# Fitting an antibody Fv to a Pseudomonas SMI1/KNR4 family protein

The site on this SMI1/KNR4 family protein from Pseudomonas aeruginosa poses a problem of mixed chemistry. Its helices and loops set acidic and basic side chains beside aromatic rings, leucines and exposed backbone. A binder has to cover the nonpolar surface while offering partners to the polar groups it removes from water.

Target sequence: MPYSRGGRFLSIGEIARESKLWSNLLNTGAFKGFKPEPQSGVAATWWSDLWIPFAANDEGDCICLDLEPAAEGAKGQVIQVWHDDGGREVLAGSFEKFVSDILR

Starting Fv: VH: QVQLVQSGAEVKKPGASVKVSCKASGYTFRFYTIHWVRQAPGQGLEWMGNINPYNGDTNYAEKFKNRVTMTRDTSISTAYMELSRLRSDDTAVYYCARGNLTVSLNYWGQGTLVTVSS VL: DIVMTQSPLSLPVTPGEPASISCRSSQNLDDSDVYYVLEWYLQKPGQSPQLLIYKDSWRKSGVPDRFSGSGSGTDFTLKISRVEAEDVGVYYCFQVAKSPYTFGQGTKVEIK

This is the structural model for those sequences.
Amino acid sequence: MPYSRGGRFLSIGEIARESKLWSNLLNTGAFKGFKPEPQSGVAATWWSDLWIPFAANDEGDCICLDLEPAAEGAKGQVIQVWHDDGGREVLAGSFEKFVSDILR
Amino acid sequence: QVQLVQSGAEVKKPGASVKVSCKASGYTFRFYTIHWVRQAPGQGLEWMGNINPYNGDTNYAEKFKNRVTMTRDTSISTAYMELSRLRSDDTAVYYCARGNLTVSLNYWGQGTLVTVSS
Amino acid sequence: DIVMTQSPLSLPVTPGEPASISCRSSQNLDDSDVYYVLEWYLQKPGQSPQLLIYKDSWRKSGVPDRFSGSGSGTDFTLKISRVEAEDVGVYYCFQVAKSPYTFGQGTKVEIK
């Protein structure tokens, strides 16, 4: 599994709280001046409120369901979000594929 | 591996100042808030303030606001805490700790004993 | 400043038995602008403090699952389902809801 730095799946309640945490950081300008470096298919932003964080680690990274991909991406693709790097990588083309890959 | 290595113990007289350093390694320094926490002998932990290394913004506990200055040098991944007009009740171990967006103090330095005695 | 009050301040336990530490805030922490408000730290004898629980109830990587955090508002609890000898030390709650951030007084856990 290419998920680095560890992590765990979040409950529905935790997903909601994590989404609100990131949304608040975005809306208060915490990422101003940060340079995103997305893989093709991922929107060129540090955070999007249409990225649904369903797994997270204790370093501040998360894995998201991407509901607002760039033109080359698939709606519902799974992406890696780093707190300290502008890289945004596609881990799987869908949630089902992602789960299938980690169970292997 | 994440490490925070602090400067050595100091002995000071009342009225002096002390500047404790905290050198970070094993991670990207500018993305993680550095907090300063002290512990007087036999006492609990006391939060003093923090600094955002990205832009240098600080928040200080009101108790220390007029005597503490927290700074950083991103070129050497080092944070500093300076406490002035020292009193005997400032005798404590001073810790730096690294946080992030969601965890305040997930890695700690080894502590720096500052003794203030006449 | 928000005052965090821990109970008990001293907790002698027999190995294998459960332990529970209470932390109560002087203000409702749910009224803050942040969504996660409480953390728990352990300081073992002679060591720097270490993070156990963050985001109210999340265990830091490597912390055994016998530790759990719960609560909201003004009342928070750390539970240890079966205390082991390595769990001795002073436990602190720490609120991050409003600056200045504040620790509880500490709860000293000792083997009886």
């Amino acid at each position: 599994m290419p998920y680095s730095r560890g992590g765990r799946f979040l409950s529905i309640g935790e997903i909601a709280r994590e989404s609100k945490l990131w949304s608040n950081l975005l809306n208060t300008g915490a990422f101003k001046g940060f340079k995103p470096e997305p893989q093709s298919g991922v929107a060129a932003t540090w955070w999007s409120d249409l990225w649904i964080p369903f797994a997270a680690n204790d370093e501040g990274d998360c894995i998201c369901l991407d509901l607002e991909p760039a033109a080359e991406g698939a709606k519902g693709q799974v992406i890696q979000v780093w707190h300290d790097d502008g890289g945004r990588e596609v881990l799987a083309g869908s949630f089902e594929k992602f789960v299938s890959d980690i169970l292997r | 591996q994440v490490q925070l290595v602090q400067s050595g113990a100091e002995v000071k007289k009342p009225g002096a100042s002390v500047k404790v350093s905290c050198k970070a390694s094993g991670y990207t320094f500018r993305f993680y808030t550095i907090h300063w926490v002290r512990q007087a002998p036999g006492q609990g932990l006391e939060w003093m303030g923090n600094i955002n290394p990205y832009n240098g913004d600080t928040n200080y506990a009101e108790k220390f606001k007029n005597r503490v200055t927290m700074t950083r040098d991103t070129s050497i991944s080092t944070a500093y805490m300076e406490l002035s007009r020292l009193r005997s009740d400032d005798t404590a171990v001073y810790y730096c700790a690294r946080g992030n967006l969601t965890v305040s103090l997930n890695y700690w330095g080894q502590g720096t004993l500052v003794t203030v005695s006449s | 400043d928000i005052v965090m009050t821990q109970s008990p301040l001293s907790l002698p336990v027999t190995p294998g038995e459960p332990a529970s530490i209470s932390c109560r805030s002087s203000q409702n922490l749910d009224d803050s602008d942040v969504y996660y408000v409480l953390e728990w730290y352990l300081q073992k004898p002679g060591q720097s403090p270490q993070l156990l629980i963050y985001k109210d109830s999340w265990r830091k990587s490597g912390v055994p699952d016998r530790f759990s955090g719960s609560g909201s508002g003004t009342d928070f609890t750390l539970k240890i389902s079966r205390v082991e000898a390595e769990d001795v030390g002073v436990y602190y709650c720490f609120q991050v809801a409003k600056s200045p951030y504040t620790f509880g007084q500490g709860t000293k856990v000792e083997i009886k």

Binder residues are marked VH or VL, and unmarked residues belong to the target. Numbering is sequential along each chain and follows no antibody scheme. All structures and binding effects described here are computed, not measured.

In the starting model, CDR-H3 lies against L21, W22 and L25 and bonds to the acidic loop at D58 and E59. CDR-H1 and CDR-H2 meet F34, while VL meets the helix bearing R17 and E18. Each design is made from the best one so far, called the parent, and compared with it.

## 1. VH Y32→H/L101→P/N106→Q

The substitutions VH Y32→H/L101→P/N106→Q, one in CDR-H1 and two in CDR-H3, make the modelled interaction much stronger. VH H32 keeps the tyrosine's hydrogen bond and packing with H83. VH P101 retains the leucine's contact with W22 but exchanges L25 for H83, and its ring may stiffen the loop. VH Q106, one methylene longer than asparagine, turns a marginal contact with E59 into a hydrogen bond.

Elsewhere, VH N52 and VH Y54 gain hydrogen bonds to the backbone of A30 and G33, respectively, while VL W58 loses one to E14. No single substitution can take the credit, and all three are carried forward.

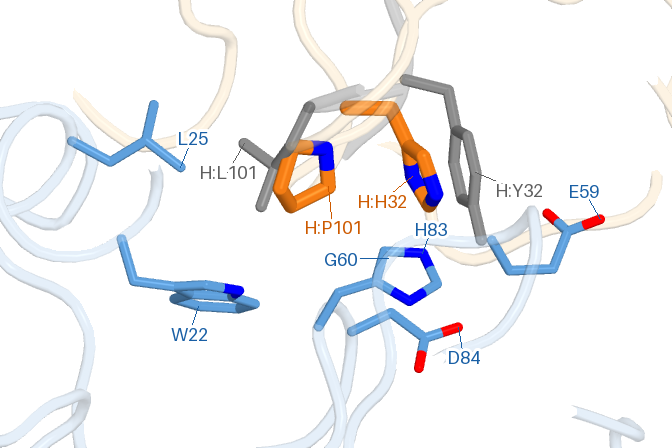
VH L101→P and VH Y32→H near W22, L25 and H83, with old side chains gray, new ones orange and target residues blue. The close-ups each come from a single predicted structure, whose polar contacts are dashed; the discussion ignores those that don't recur across predictions.

## 2. VH Y54→H/T102→R and VL V34→E

Combining VH Y54→H/T102→R with VL V34→E is predicted to diminish binding. In CDR-H2, histidine still rests on F34 but lacks the tyrosine's hydrogen bonds to the G33 and K35 backbone. In CDR-H3, arginine gives up L21 for a salt bridge with E18 and bonds to the N57 and D61 backbone, while neighboring VH P101 loses W22. In CDR-L1, glutamate loses the valine's faint contact with N24. The new polar bonds apparently do not repay the losses, although the individual effects cannot be separated. The parent stays.

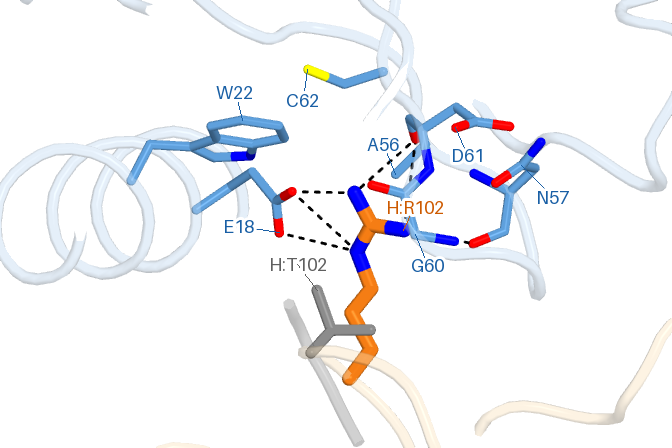
VH T102→R with E18, W22, N57, G60 and D61.

## 3. VH T102→V

On its own, VH T102→V is predicted to boost binding. Valine is about the size of threonine, with a methyl in place of the hydroxyl. It keeps the contact with L21 and also fits against D58 and G60. This broader packing probably outweighs the loss of a hydrogen bond from VL Y54 to D58. The design becomes the parent.

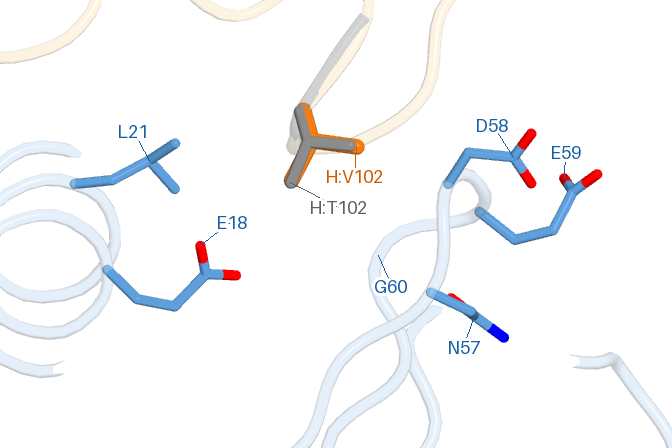
VH T102→V among L21, D58 and G60.

## 4. VL Y35→L

With VL Y35→L in CDR-L1, the modelled interaction gets much weaker. The tyrosine lies along R17 and K20. Leucine keeps both, adds L21 and bonds to R17 through its own backbone, so the local contacts do not explain the result. The cost may lie in CDR-H2, which loses hydrogen bonds to the backbone of A30, K32 and K35. Tyrosine is retained.

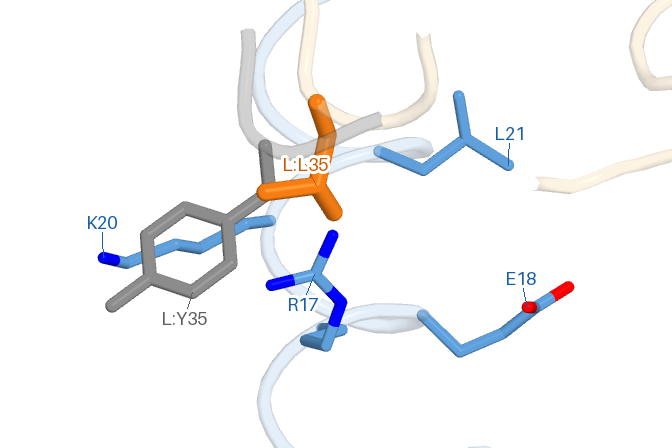
VL Y35→L beside R17, K20 and L21.

## 5. VH F31→I

VH F31→I, in CDR-H1, is predicted to diminish binding sharply. Phenylalanine spans F34, W46 and D84, whereas the shorter, branched isoleucine misses W46. Adjacent VH H32 also loses its hydrogen bond to H83, and CDR-H2 loses bonds to A30 and K35. A broad, flat ring seems to suit this aromatic patch, and the substitution is dropped.

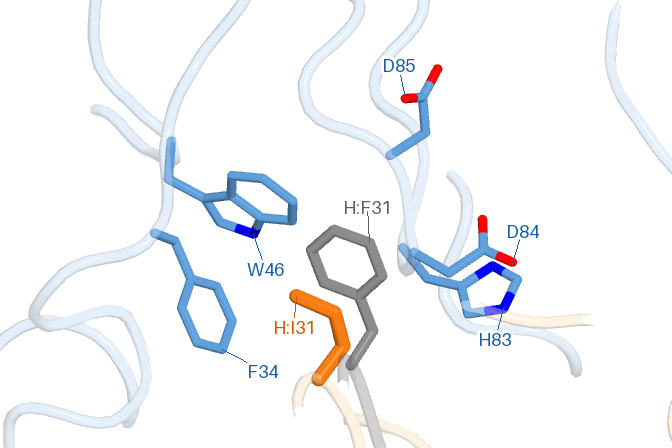
VH F31→I with F34, W46, H83 and D84.

## 6. VH P101→D

The CDR-H3 substitution VH P101→D leaves the modelled interaction far weaker. Proline nestles among W22, G60 and H83, but aspartate only grazes G60. Besides giving up that packing, it probably pays to shed water from a carboxylate close to an already acidic loop. Proline stays.

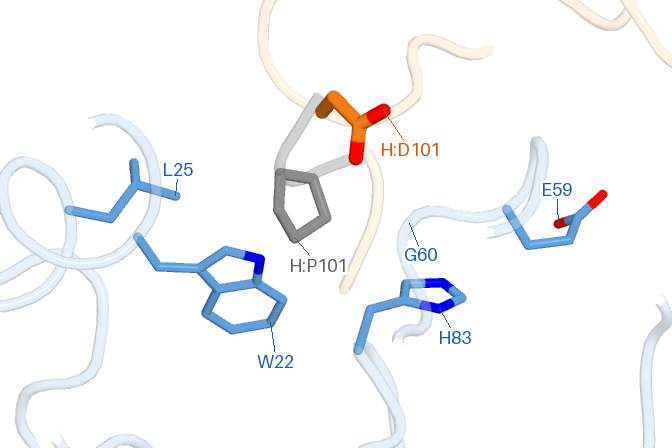
VH P101→D near W22, G60 and H83.

## 7. VH T28→G

For VH T28→G in CDR-H1, predicted binding diminishes greatly. Both residues merely skim D84, so direct contact offers no explanation. Glycine allows more backbone freedom and may unsettle the loop that presents VH F31 and VH H32. CDR-H2 also loses hydrogen bonds to the target backbone, although CDR-H3 gains contacts. The parent is unchanged.

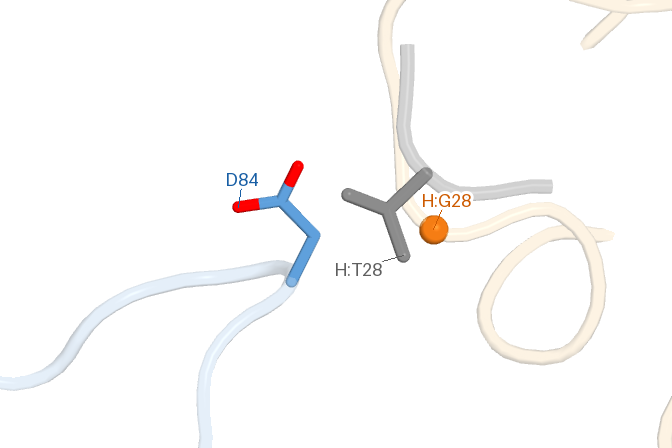
VH T28→G beside D84.

## 8. VH V103→I

The modelled interaction gets stronger with VH V103→I in CDR-H3. Valine scarcely reaches D58, while isoleucine, larger by one carbon, settles against it. No other contact changes, which suggests that the added bulk fills a small gap. Even an acidic residue offers carbon atoms to pack against. This design is the new parent.

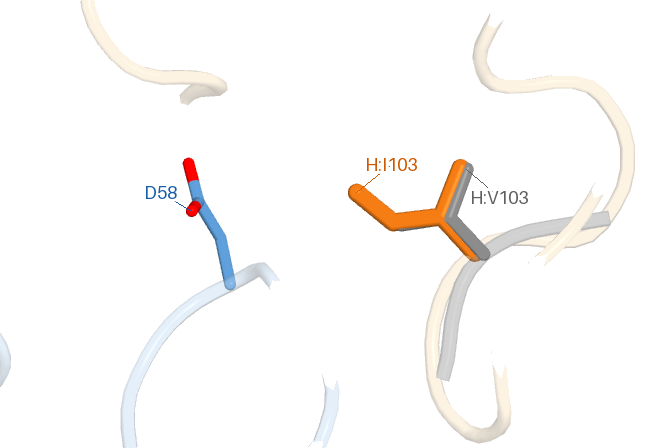
VH V103→I next to D58.

## 9. VH P101→L/I103→V and VL Y35→F

Together, VH P101→L/I103→V and VL Y35→F are predicted to diminish binding by a large margin. VH L101 touches W22 and L25 but gives up G60 and H83, and VH V103 draws back from D58. VL F35 keeps R17 and K20 and adds L21. Farther away, CDR-H2 loses its bonds to A30 and G33. Restoring the starting CDR-H3 residues plausibly contributes, but a cost from removing the tyrosine hydroxyl cannot be excluded. None of these substitutions is kept.

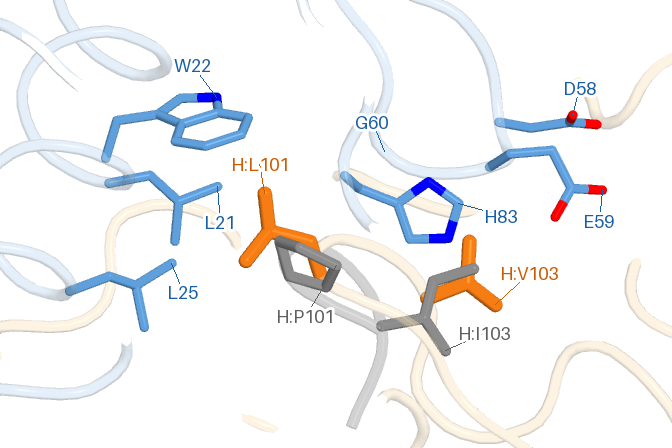
VH P101→L/I103→V with W22, L25, D58, G60 and H83.

## 10. VL Y101→L

VL Y101→L, in CDR-L3, leaves predicted binding about the same. Neither side chain makes a persistent contact with the target, so exchanging the ring for an aliphatic group probably matters little to the interface. The parent is retained.

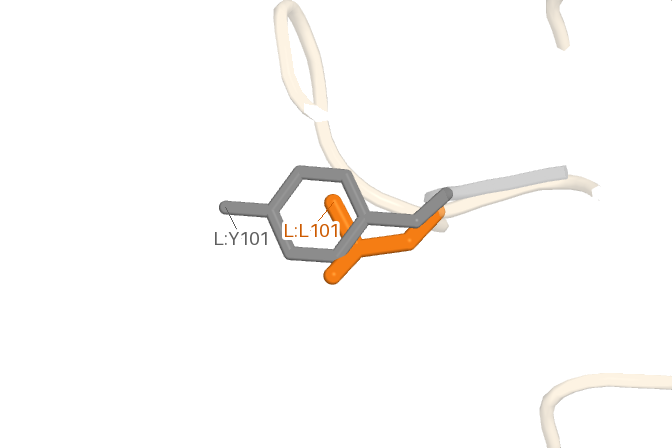
VL Y101→L, with no target residue near enough to draw.

## 11. VL V96→T

After VL V96→T, also in CDR-L3, the modelled interaction is essentially unchanged. Valine has no lasting contact with the target, and the similarly shaped threonine finds no partner there for its hydroxyl. The substitution is not adopted.

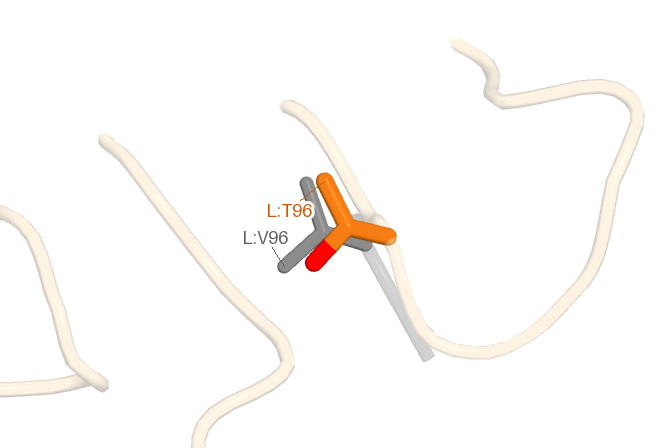
VL V96→T, with no target residue in drawing range.

## 12. VH F31→N

VH F31→N makes the modelled interaction much weaker. Asparagine forms a hydrogen bond to the D84 backbone but abandons the ring's packing against F34 and W46. CDR-H2 also loses bonds to A30 and K32, including the salt bridge from VH D57. A small polar group appears to be a poor exchange for buried aromatic surface, and phenylalanine stays.

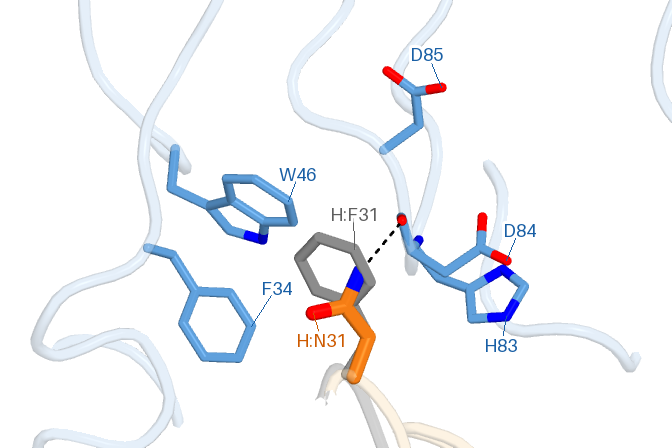
VH F31→N near F34, W46 and D84.

## 13. VH Q106→H

In CDR-H3, VH Q106→H is predicted to diminish binding. Glutamine donates a hydrogen bond to E59, whereas histidine only brushes D58 and E59. Histidine can also be a donor, but its rigid ring probably cannot match the reach of the flexible amide. The shorter starting asparagine likewise lacks this bond. Glutamine is kept.

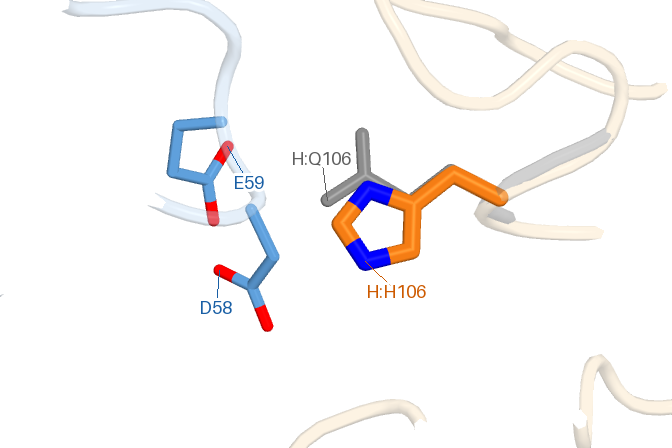
VH Q106→H beside D58 and E59.

## 14. VL Y35→K

Predicted binding holds roughly level with VL Y35→K. Lysine makes only glancing contacts with R17, K20 and N24, but its CDR-L1 neighbors may compensate: VL D33 now lies against K20, and VL V34 against R17. The position therefore seems not to require a ring, despite the result with leucine. The parent stays.

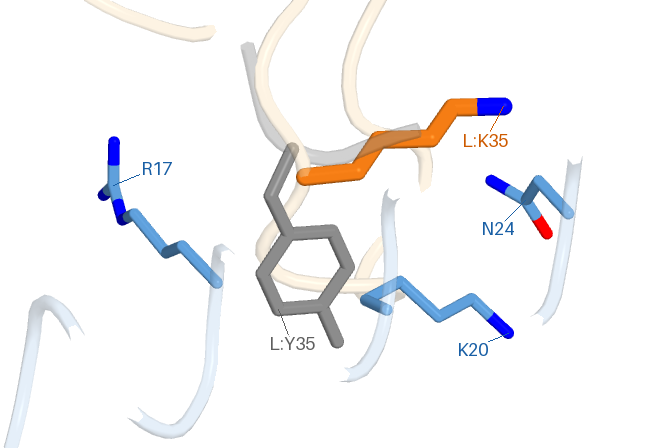
VL Y35→K with R17, K20 and N24.

## 15. VL Y54→P

The framework substitution VL Y54→P is predicted to diminish binding severely. Tyrosine, just before CDR-L2, rests against D58. With proline, the Fv cannot be placed reliably on the target, so its new contacts are unknown. Proline removes a backbone NH and restricts the chain, which may distort the support for the loop. Tyrosine is retained.

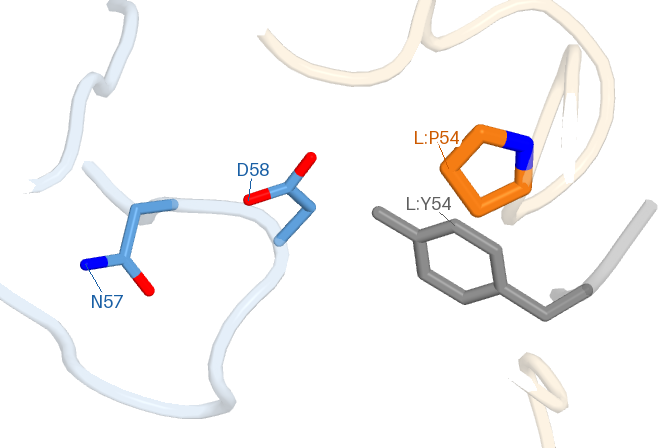
VL Y54→P near N57 and D58.

## 16. VH F31→M

With VH F31→M, the modelled interaction gets weaker. Methionine reaches F34, W46 and D84 just as phenylalanine does, which may explain why it costs less than isoleucine or asparagine. Its flexible chain probably fits less firmly than a ring, and CDR-H2 loses hydrogen bonds to A30 and K32 while VH P101 loses G60. The substitution is set aside.

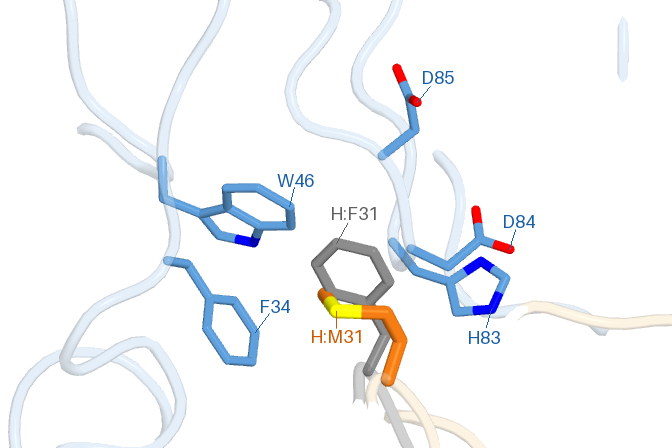
VH F31→M among F34, W46 and D84.

## 17. VL W58→I

VL W58→I, in CDR-L2, has little effect on predicted binding. Tryptophan covers R8, L10 and E14, while isoleucine hardly reaches R8, and VL S61 loses its hydrogen bonds to D58. The contacts do not explain the neutral outcome; this patch may contribute less than its size suggests. The parent is kept.

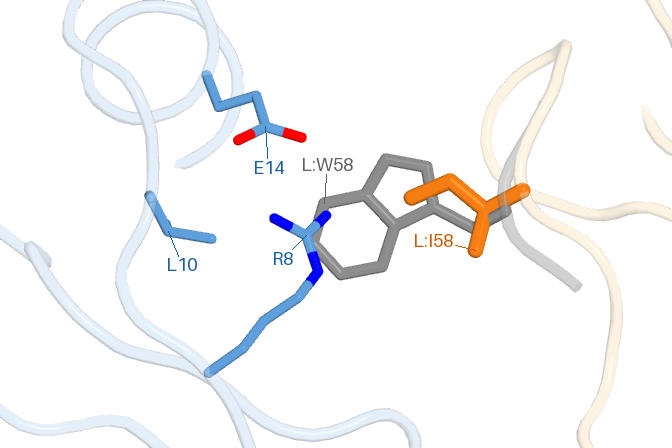
VL W58→I with R8, L10 and E14.

## 18. VH Y107→L

VH Y107→L, at the end of CDR-H3, leaves the modelled interaction about as strong as before. In the parent, tyrosine is only on the fringe of E59, and leucine makes no stable contact. There is apparently little to lose here, and the substitution is not carried forward.

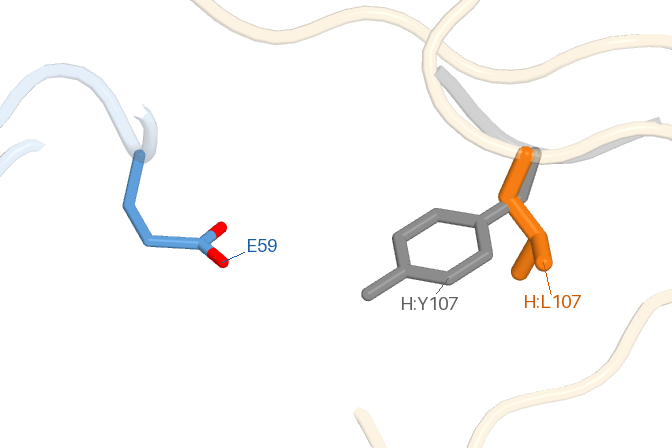
VH Y107→L near E59.

## The resulting Fv

The best design overall is design 8, which carries VH Y32→H/L101→P/T102→V/V103→I/N106→Q and an unchanged VL. Its modelled interaction is much stronger than that of the starting Fv, and its interface is predicted with confidence.

Final Fv: VH: QVQLVQSGAEVKKPGASVKVSCKASGYTFRFHTIHWVRQAPGQGLEWMGNINPYNGDTNYAEKFKNRVTMTRDTSISTAYMELSRLRSDDTAVYYCARGNPVISLQYWGQGTLVTVSS VL: DIVMTQSPLSLPVTPGEPASISCRSSQNLDDSDVYYVLEWYLQKPGQSPQLLIYKDSWRKSGVPDRFSGSGSGTDFTLKISRVEAEDVGVYYCFQVAKSPYTFGQGTKVEIK

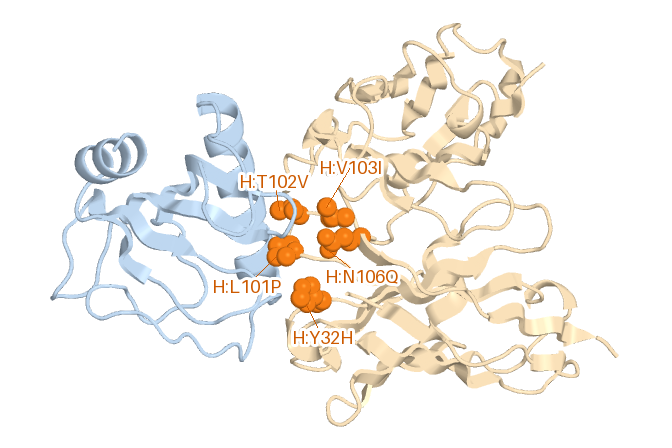
The whole final complex, with the target pale blue, the binder pale orange and side chains that differ from the start as orange spheres.

## What this target wants from a binder

The predictions favor a CDR-H3 with a compact nonpolar tip: VH P101 against W22, G60 and H83, VH V102 against L21, D58 and G60, and VH I103 against D58. Polar residues around it satisfy the acidic loop, with VH R98 pairing with E59, VH N100 bonding to the backbone and VH Q106 reaching E59 with its amide.

At VH 31, the models prefer phenylalanine against F34 and W46, next to VH H32 on H83. They also favor preserving the CDR-H2 bonds to A30, K32 and G33, some of which vanish in many designs with weaker predicted binding, even after distant substitutions.

The predictions argue against aspartate at VH 101, glycine at VH 28, histidine at VH 106, proline at VL 54 and leucine at VL 35, although lysine is tolerated there. VL 58, VL 96, VL 101 and VH 107 accept the substitutions tried without benefit. Overall, they favor close packing with polar bonds added around it, and disfavor giving up that packing to gain a hydrogen bond or salt bridge.